The target is the tRNA threonylcarbamoyladenosine biosynthesis protein TsaE from Aminobacterium.

Target sequence: MEITTASPEETKQVGIYMSDHVYPGLSILLYGDLGAGKTMLVRGLGEGLGARGVRSPSFTLINEYNGRLPLAHVDLYRLEKGEEYDLGLSEYLDDGFVMVIEWPDRLNVLPPEDTWILFFDRVSENVRRISFEAKGEKACQKLHALYKELEESKS

Starting minibinder: GILVVELDNGTEVERDLDSPEFQELKNYLLARSDNIRSFSDYKKAAEEYLAENVPPAEREVYRWFYYYFYQPIMEEKEEREAQ

This is the structural model for those sequences.
């Protein structure tokens, strides 16, 4: 499954559509370089969930939000590969968070729960391609439903 | 570094990303990177490797491995093309 967006606003809209299909304990891994659209998609997801920020220490890698579902936004950009770091991610999943992880190649332990895996490619200055993979039966079902909705919205 | 992956059957597997078998896959994909313009192209090349070289029981671990390396390989390709 893949889609193309022609602007940052379209990429944000994909995140809004995603908010209707996420569920407690889902991990979403975002692979892509700087400027590939990851942050805009996360903003859309948060907006679709009605997310409001919870105060976090300025040095945390995890930002928590409350909305229709609790959302944990994890940004691992500042971690180096091979560094051992206990982030407590399994506790978030056990607590029913939707967890969105940017720079997941920095993890030593991948999330054990159902997972969406997104790959962002920059096609041109304003055009992005987002490819979707899923692990787990429910994650696959929800991704299929999202794809149908995204295809219908483009007509 | 060490990657810990939970398989669909609930088994945890620890694998070293620097092991020769994963470096062989990485080198295979890097050698073909001129023809890889998207994740769809990348996945096709990676799955051909898995079909030819990896027993079915091991392929799930290898899939996590090639997901992990997509961005580094595409970054190396971009650096090469910028020169």
């Amino acid at each position: 499954m893949e889609i193309t967006t022609a602007s940052p606003e379209e990429t944000k809209q994909v995140g809004i559509y995603m908010s209707d299909h996420v569920y407690p304990g889902l991990s979403i891994l975002l692979y892509g370089d700087l400027g590939a659209g990851k942050t805009m998609l996360v903003r859309g997801l948060g907006e679709g969930l009605g997310a409001r920020g919870v105060r976090s220490p300025s040095f945390t890698l995890i930002n928590e939000y409350n909305g229709r579902l609790p959302l944990a936004h994890v940004d691992l950009y500042r971690l180096e590969k091979g560094e051992e770091y206990d982030l407590g991610l399994s506790e978030y999943l056990d607590d029913g968070f939707v967890m969105v992880i940017e720079w997941p190649d920095r993890l030593n332990v991948l999330p054990p729960e159902d997972t969406w895996i997104l790959f962002f490619d920059r096609v041109s200055e304003n055009v992005r391609r987002i490819s979707f993979e899923a692990k787990g039966e429910k994650a696959c079902q929800k991704l299929h439903a999202l794809y149908k909705e995204l295809e219908e919205s483009k007509s | 570094g060490i990657l810990v992956v939970e398989l669909d059957n609930g088994t945890e597997v620890e694998r070293d990303l620097d092991s020769p078998e994963f470096q062989e896959l990485k080198n295979y994909l890097l050698a073909r990177s001129d023809n890889i313009r998207s994740f769809s192209d990348y996945k096709k090349a990676a799955e051909e490797y898995l079909a030819e070289n990896v027993p079915p029981a091991e392929r799930e671990v290898y899939r996590w491995f090639y997901y992990y390396f997509y961005q580094p390989i595409m970054e190396e390709k971009e650096e090469r093309e910028a020169q």

All structures and effects described here come from a structure prediction model, and real binding may differ.

## Round 1

Problem: Binder Asp8 forms a salt bridge with target Lys135. On helix 3, Tyr67 and Tyr70 lie against target Phe119 and hydrogen-bond to Glu133 and Asp121, respectively. What does D8G+Y67F+Y70I do?

Solution: Predicted affinity falls sharply, and the model cannot place the binder reliably. The lost polar bonds may matter, but no single substitution can be blamed.

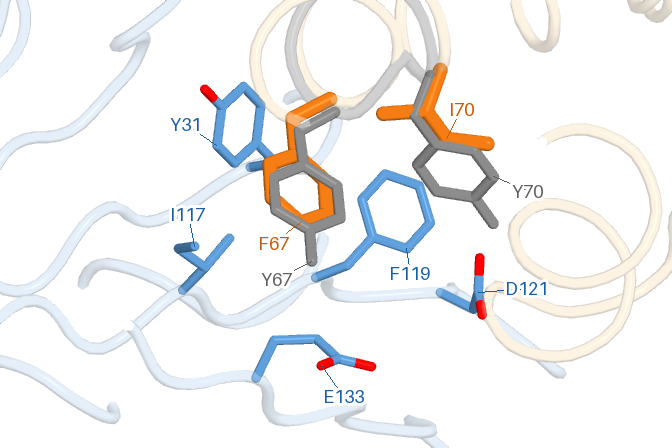
Y67F and Y70I near Phe119, Asp121 and Glu133, with old side chains gray, new ones orange and target residues blue. Throughout, dashed lines are the polar contacts of just the one model drawn; the description keeps to bonds found in a majority of the models.

## Round 2

Problem: Phe39, on binder helix 2, rests against target Phe119, Ser131 and Glu133. How does F39N fare?

Solution: It underperforms badly in silico, with no dependable pose. A small polar amide probably covers this patch poorly.

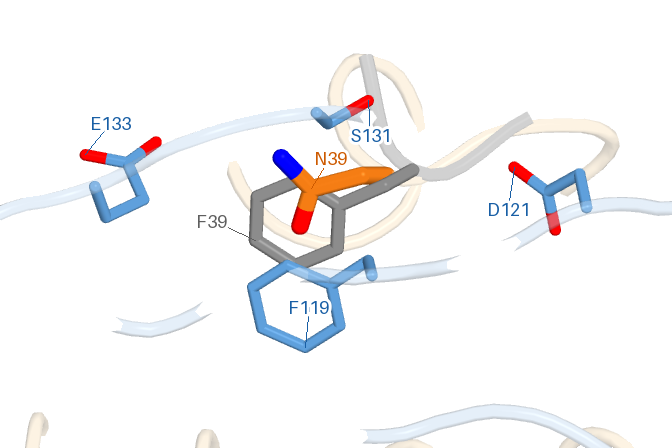
F39N near target Phe119, Ser131 and Glu133.

## Round 3

Problem: Binder Val4, on strand 1, pairs with the backbone of target Asn108 and Leu110. Tyr68 contacts target Asp105, and Tyr70 bonds to Asp121. What follows from V4L+Y68R+Y70L?

Solution: The combination is predicted to be strongly deleterious and leaves the pose uncertain. Tyr70 is again replaced, making it a suspect.

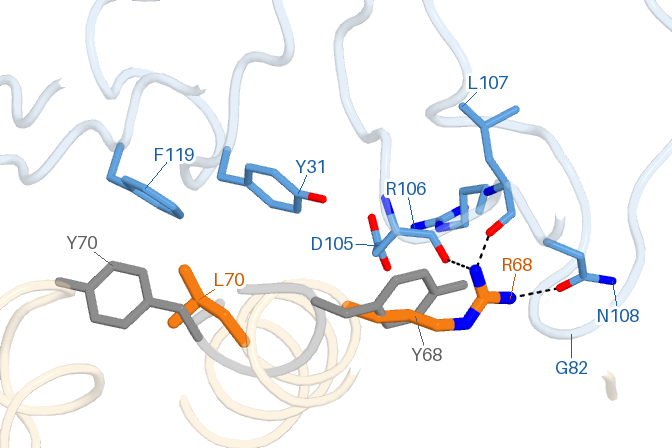
Y68R and Y70L near target Tyr31, Asp105 and Phe119.

## Round 4

Problem: On binder strand 1, Ile2 grazes target Asn108 and Glu6 touches Pro112. Phe39 covers target Phe119. What about I2L+E6Q+F39Y?

Solution: Predicted affinity rises, making this the running best. Tyr39 keeps the ring's contacts and adds a hydrogen bond to target Glu133. Gln6 bonds to the backbone of target Glu113, while Leu2 remains peripheral. The new bonds plausibly help, though their shares are unknown.

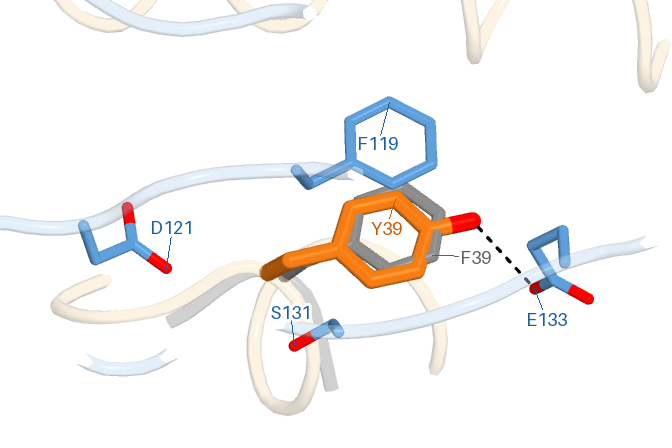
F39Y near target Phe119, Ser131 and Glu133.

## Round 5

Problem: Binder Val4 touches target Val109, and Tyr68 bonds to the backbone of target Asp105. How does V4T+Y68Q compare?

Solution: It outperforms the running best in silico and replaces it. Thr4 preserves the strand pairing and packing. Gln68 hydrogen-bonds to target Tyr31 and the Pro104 backbone, and reaches Leu110. The slimmer amide may fit better here, although Thr4 could also contribute.

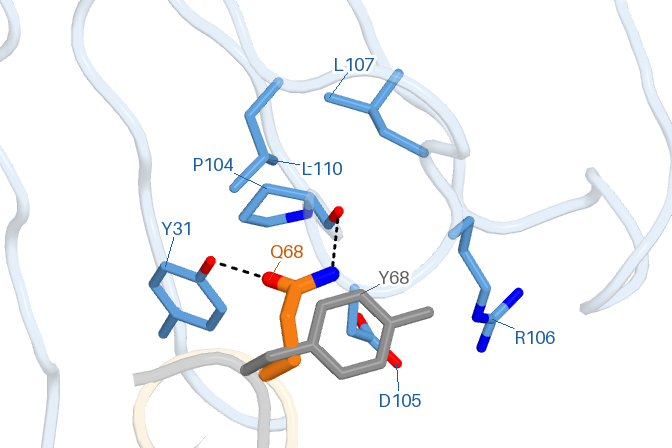
Y68Q near target Tyr31, Pro104, Asp105 and Leu110.

## Round 6

Problem: Binder Leu3, on strand 1, lies against target Asn108 and Leu110, while loop residue Asp8 now only brushes Lys135. Gln71, on helix 3, contacts target Gly32 and Trp103. What does L3F+D8W+Q71K do?

Solution: Predicted affinity falls steeply. Trp8 gains packing around target Lys135 and Lys71 forms a salt bridge with Asp121, but Phe3 loses Leu110 and Lys71 gives up the Gly32 backbone bond. The new contacts apparently cannot offset the disruption.

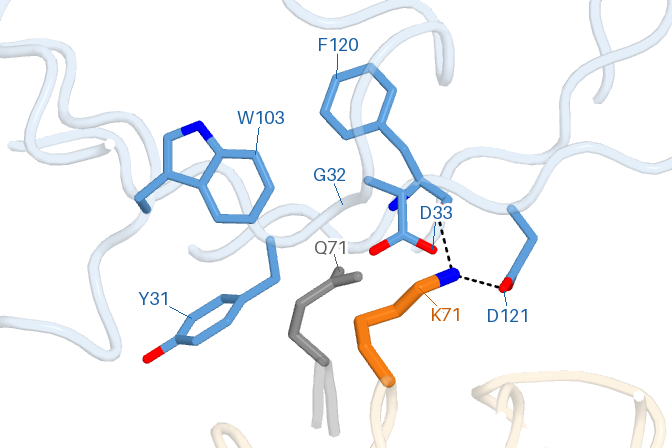
Q71K near target Gly32, Trp103 and Asp121.

## Round 7

Problem: Glu60, on binder helix 3, once formed a salt bridge with target Lys135 but now hardly reaches it. Does E60V matter?

Solution: It is predicted to be deleterious. Val60 is similarly distant, and binder Trp64 loses contact with target Thr115. Weaker electrostatic attraction or valine's poor helix propensity could be responsible.

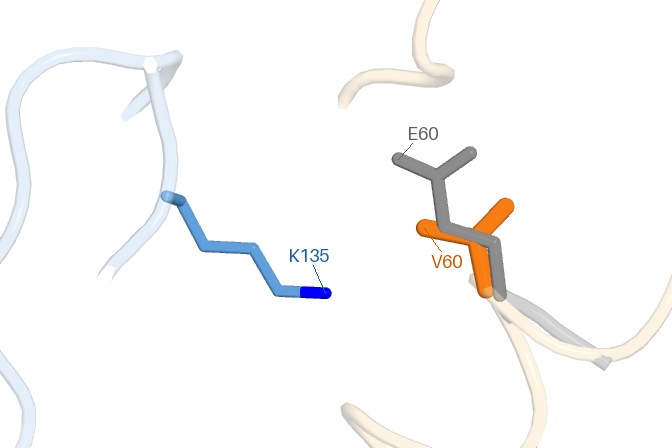
E60V near target Lys135.

## Round 8

Problem: Binder Leu3 and Val5 both touch target Leu110, and Tyr70 bonds to Asp121. How does L3I+V5Y+Y70E fare?

Solution: It underperforms severely in silico, and no credible pose emerges. Glu70 would put a negative charge beside target Asp121, though the strand substitutions may also hurt.

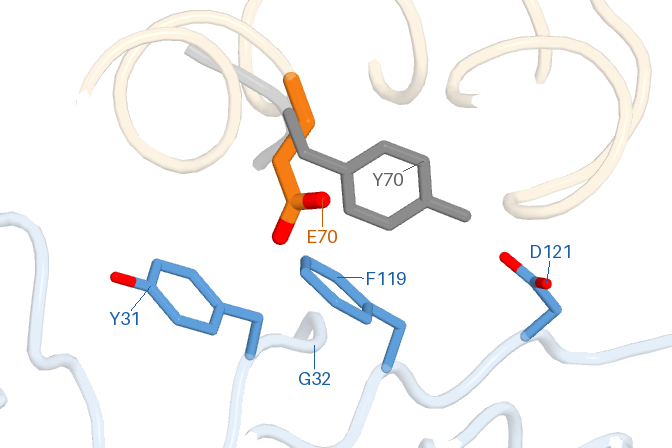
Y70E, overlaid on the earlier design's pose, near target Phe119 and Asp121.

## Round 9

Problem: Binder Tyr67 nestles against target Tyr31, Ile117, Phe119 and Glu133, while Tyr70 donates its hydrogen bond to Asp121. What follows from Y67K+Y70F?

Solution: A large fall in predicted affinity follows, with no trustworthy pose. Lysine probably suits this largely hydrophobic patch poorly, and Phe70 lacks the bonding hydroxyl.

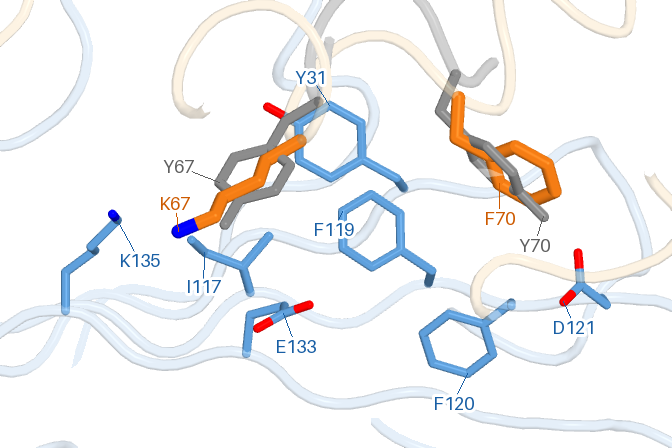
Y67K and Y70F, overlaid on the earlier design's pose, near target Ile117, Phe119 and Asp121.

## Round 10

Problem: Binder Leu3 contacts target Asn108 and Leu110, and loop residue Ser38 touches Arg129. What does L3K+S38A do?

Solution: Predicted affinity falls. Lys3 bonds to the backbone of target Asp105 and Leu107 but abandons leucine's packing, and Ala38 makes only glancing contact. Either loss could explain the result.

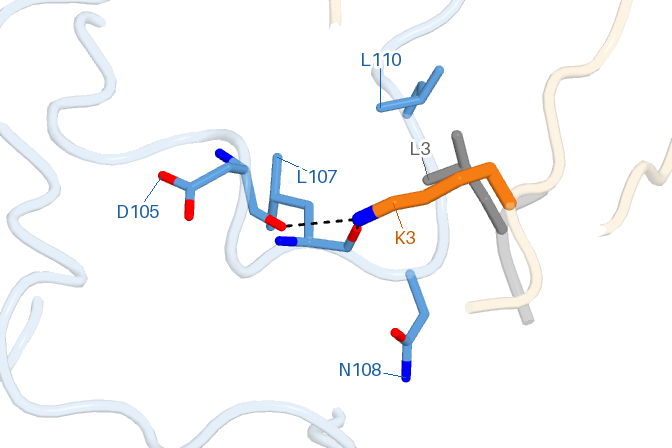
L3K near target Asp105, Leu107 and Leu110.

## Round 11

Problem: Binder Tyr67 covers the patch around target Ile117, and Glu78, farther along helix 3, sits near the like-charged target Asp33. What about Y67T+E78H?

Solution: The pair is predicted to be highly deleterious. Thr67 retains only target Phe119, and His78 makes no lasting contact. Losing the ring likely outweighs any relief from repulsion.

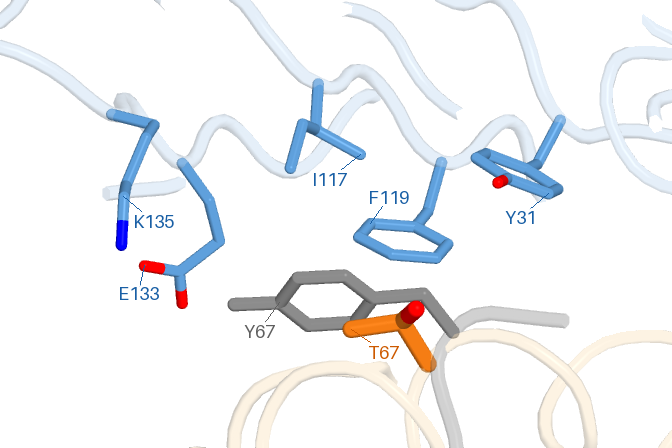
Y67T near target Tyr31, Ile117 and Phe119.

## Round 12

Problem: Binder Gln6 touches target Pro112 and bonds to the Glu113 backbone. Trp64, on helix 3, contacts target Leu110, Thr115, Ile117 and Lys135. How does Q6Y+W64Y compare?

Solution: It is predicted to be neutral and is not kept. Tyr6 holds only Pro112, Tyr64 holds Leu110 and Lys135, and binder Tyr67 regains its bond to Glu133. The lost contacts seem dispensable or compensated.

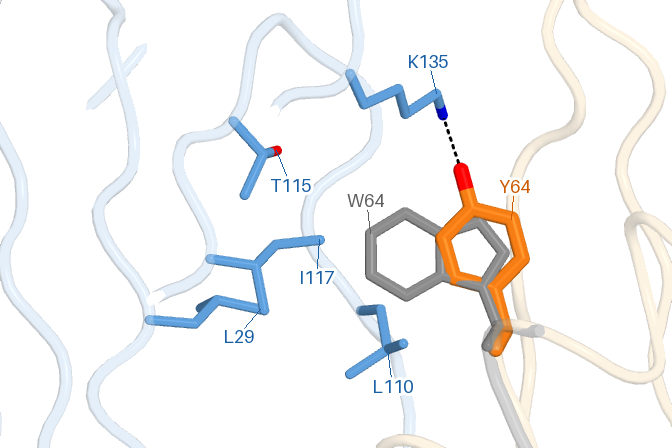
W64Y near target Leu110, Ile117 and Lys135.

## Round 13

Problem: Ala57, on binder helix 3, has no persistent contact with the target. What does A57S do?

Solution: Predicted affinity is about unchanged, and the running best stands. Ser57 also stays off the interface, which probably explains the tolerance.

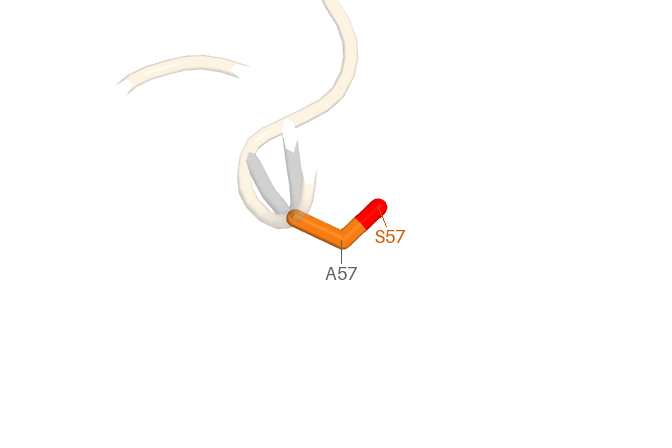
A57S, with no target residue close enough to draw.

## Round 14

Problem: Binder Gln6 bonds to target Glu113, Tyr67 covers the Ile117 patch, and Glu78 faces Asp33. What follows from Q6D+Y67F+E78K?

Solution: The variant performs much like the running best in silico and is set aside. Asp6 loses the Glu113 bond but makes a backbone bond with target Lys135, and Lys78 forms a salt bridge with Asp33. Phe67 retains all of tyrosine's packing, suggesting that the ring matters more than the hydroxyl and that round 1's loss may owe more to D8G or Y70I.

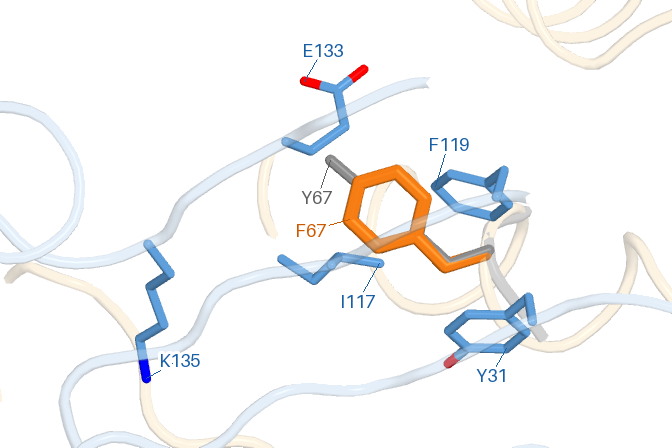
Y67F near target Tyr31, Ile117 and Phe119.

## Round 15

Problem: Binder Gln71 bonds to the backbone of target Gly32 and touches Trp103. How does Q71N fare?

Solution: It is predicted to be beneficial and becomes the running best. Asn71 keeps that bond and the Trp103 contact, and adds a hydrogen bond to target Asp105. The shorter amide seems better placed to bridge these loops.

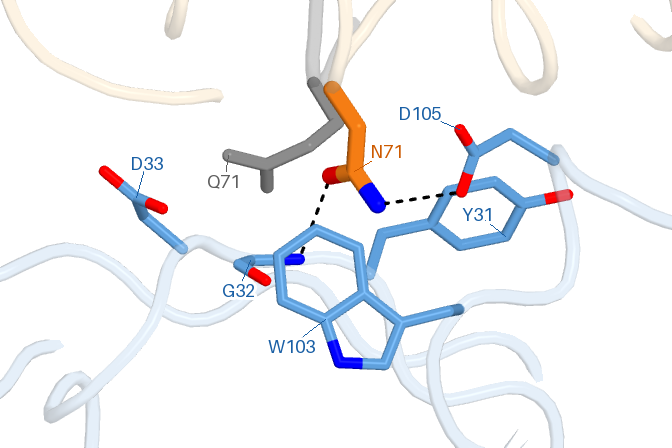
Q71N near target Gly32, Trp103 and Asp105.

## Round 16

Problem: Binder Tyr39 lies over target Phe119 and Ser131 and bonds to Glu133. What does Y39A do?

Solution: Predicted affinity falls. Ala39 keeps the Phe119 contact and the backbone bond to target Asp121, but loses Ser131 and Glu133. Binder Lys43 moves in, apparently without making up for the ring. Together with F39N, this points to an aromatic preference.

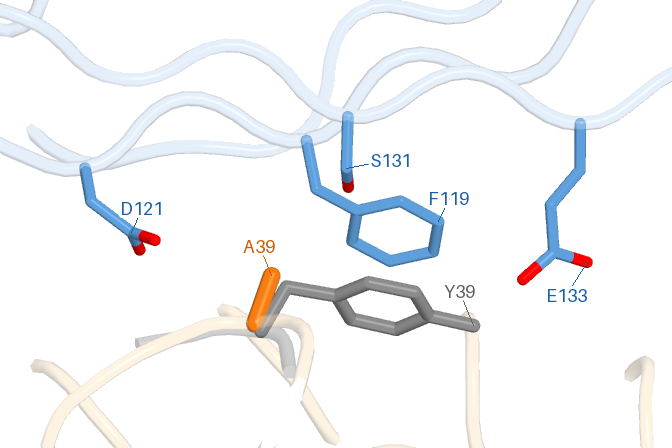
Y39A near target Phe119, Ser131 and Glu133.

## What the target favors

The best design is that of round 15, carrying I2L+V4T+E6Q+F39Y+Y68Q+Q71N. It far outperforms the start in silico, with a confidently modelled interface.

Final sequence: GLLTVQLDNGTEVERDLDSPEFQELKNYLLARSDNIRSYSDYKKAAEEYLAENVPPAEREVYRWFYYQFYNPIMEEKEEREAQ

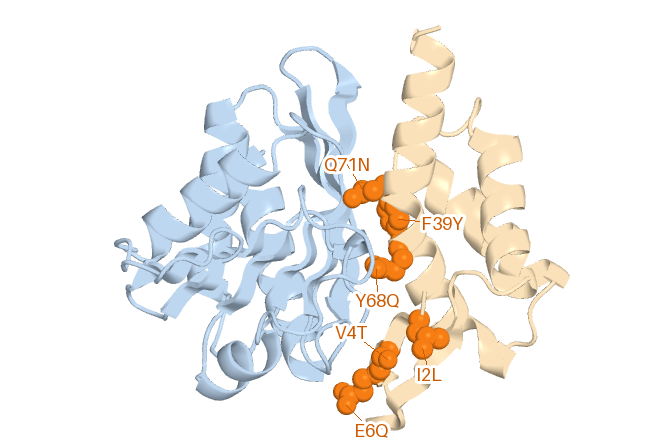
The final complex, with the target pale blue, the binder pale orange and side chains that differ from the start as orange spheres.

The predictions favor aromatic rings around target Phe119: tyrosine at binder position 39, reaching Glu133; tyrosine or phenylalanine at 67; and tyrosine at 70, bonding to Asp121. Every variant replacing Tyr70 lost its pose, though each carried other substitutions.

Amides suit binder positions 68 and 71, with glutamine bonding to target Tyr31 and Pro104, and asparagine to Gly32 and Asp105. Binder strand 1 pairs with the target backbone through position 4, while Leu3, Val5 and an aromatic residue at 64 cover target Leu110. Binder positions 6 and 57 appear tolerant.

The predictions discourage small side chains at 39 and valine at 60. With less certainty, since these came in combinations, they also discourage replacing Leu3, removing the ring at 67, and placing positive charges at 68 or 71.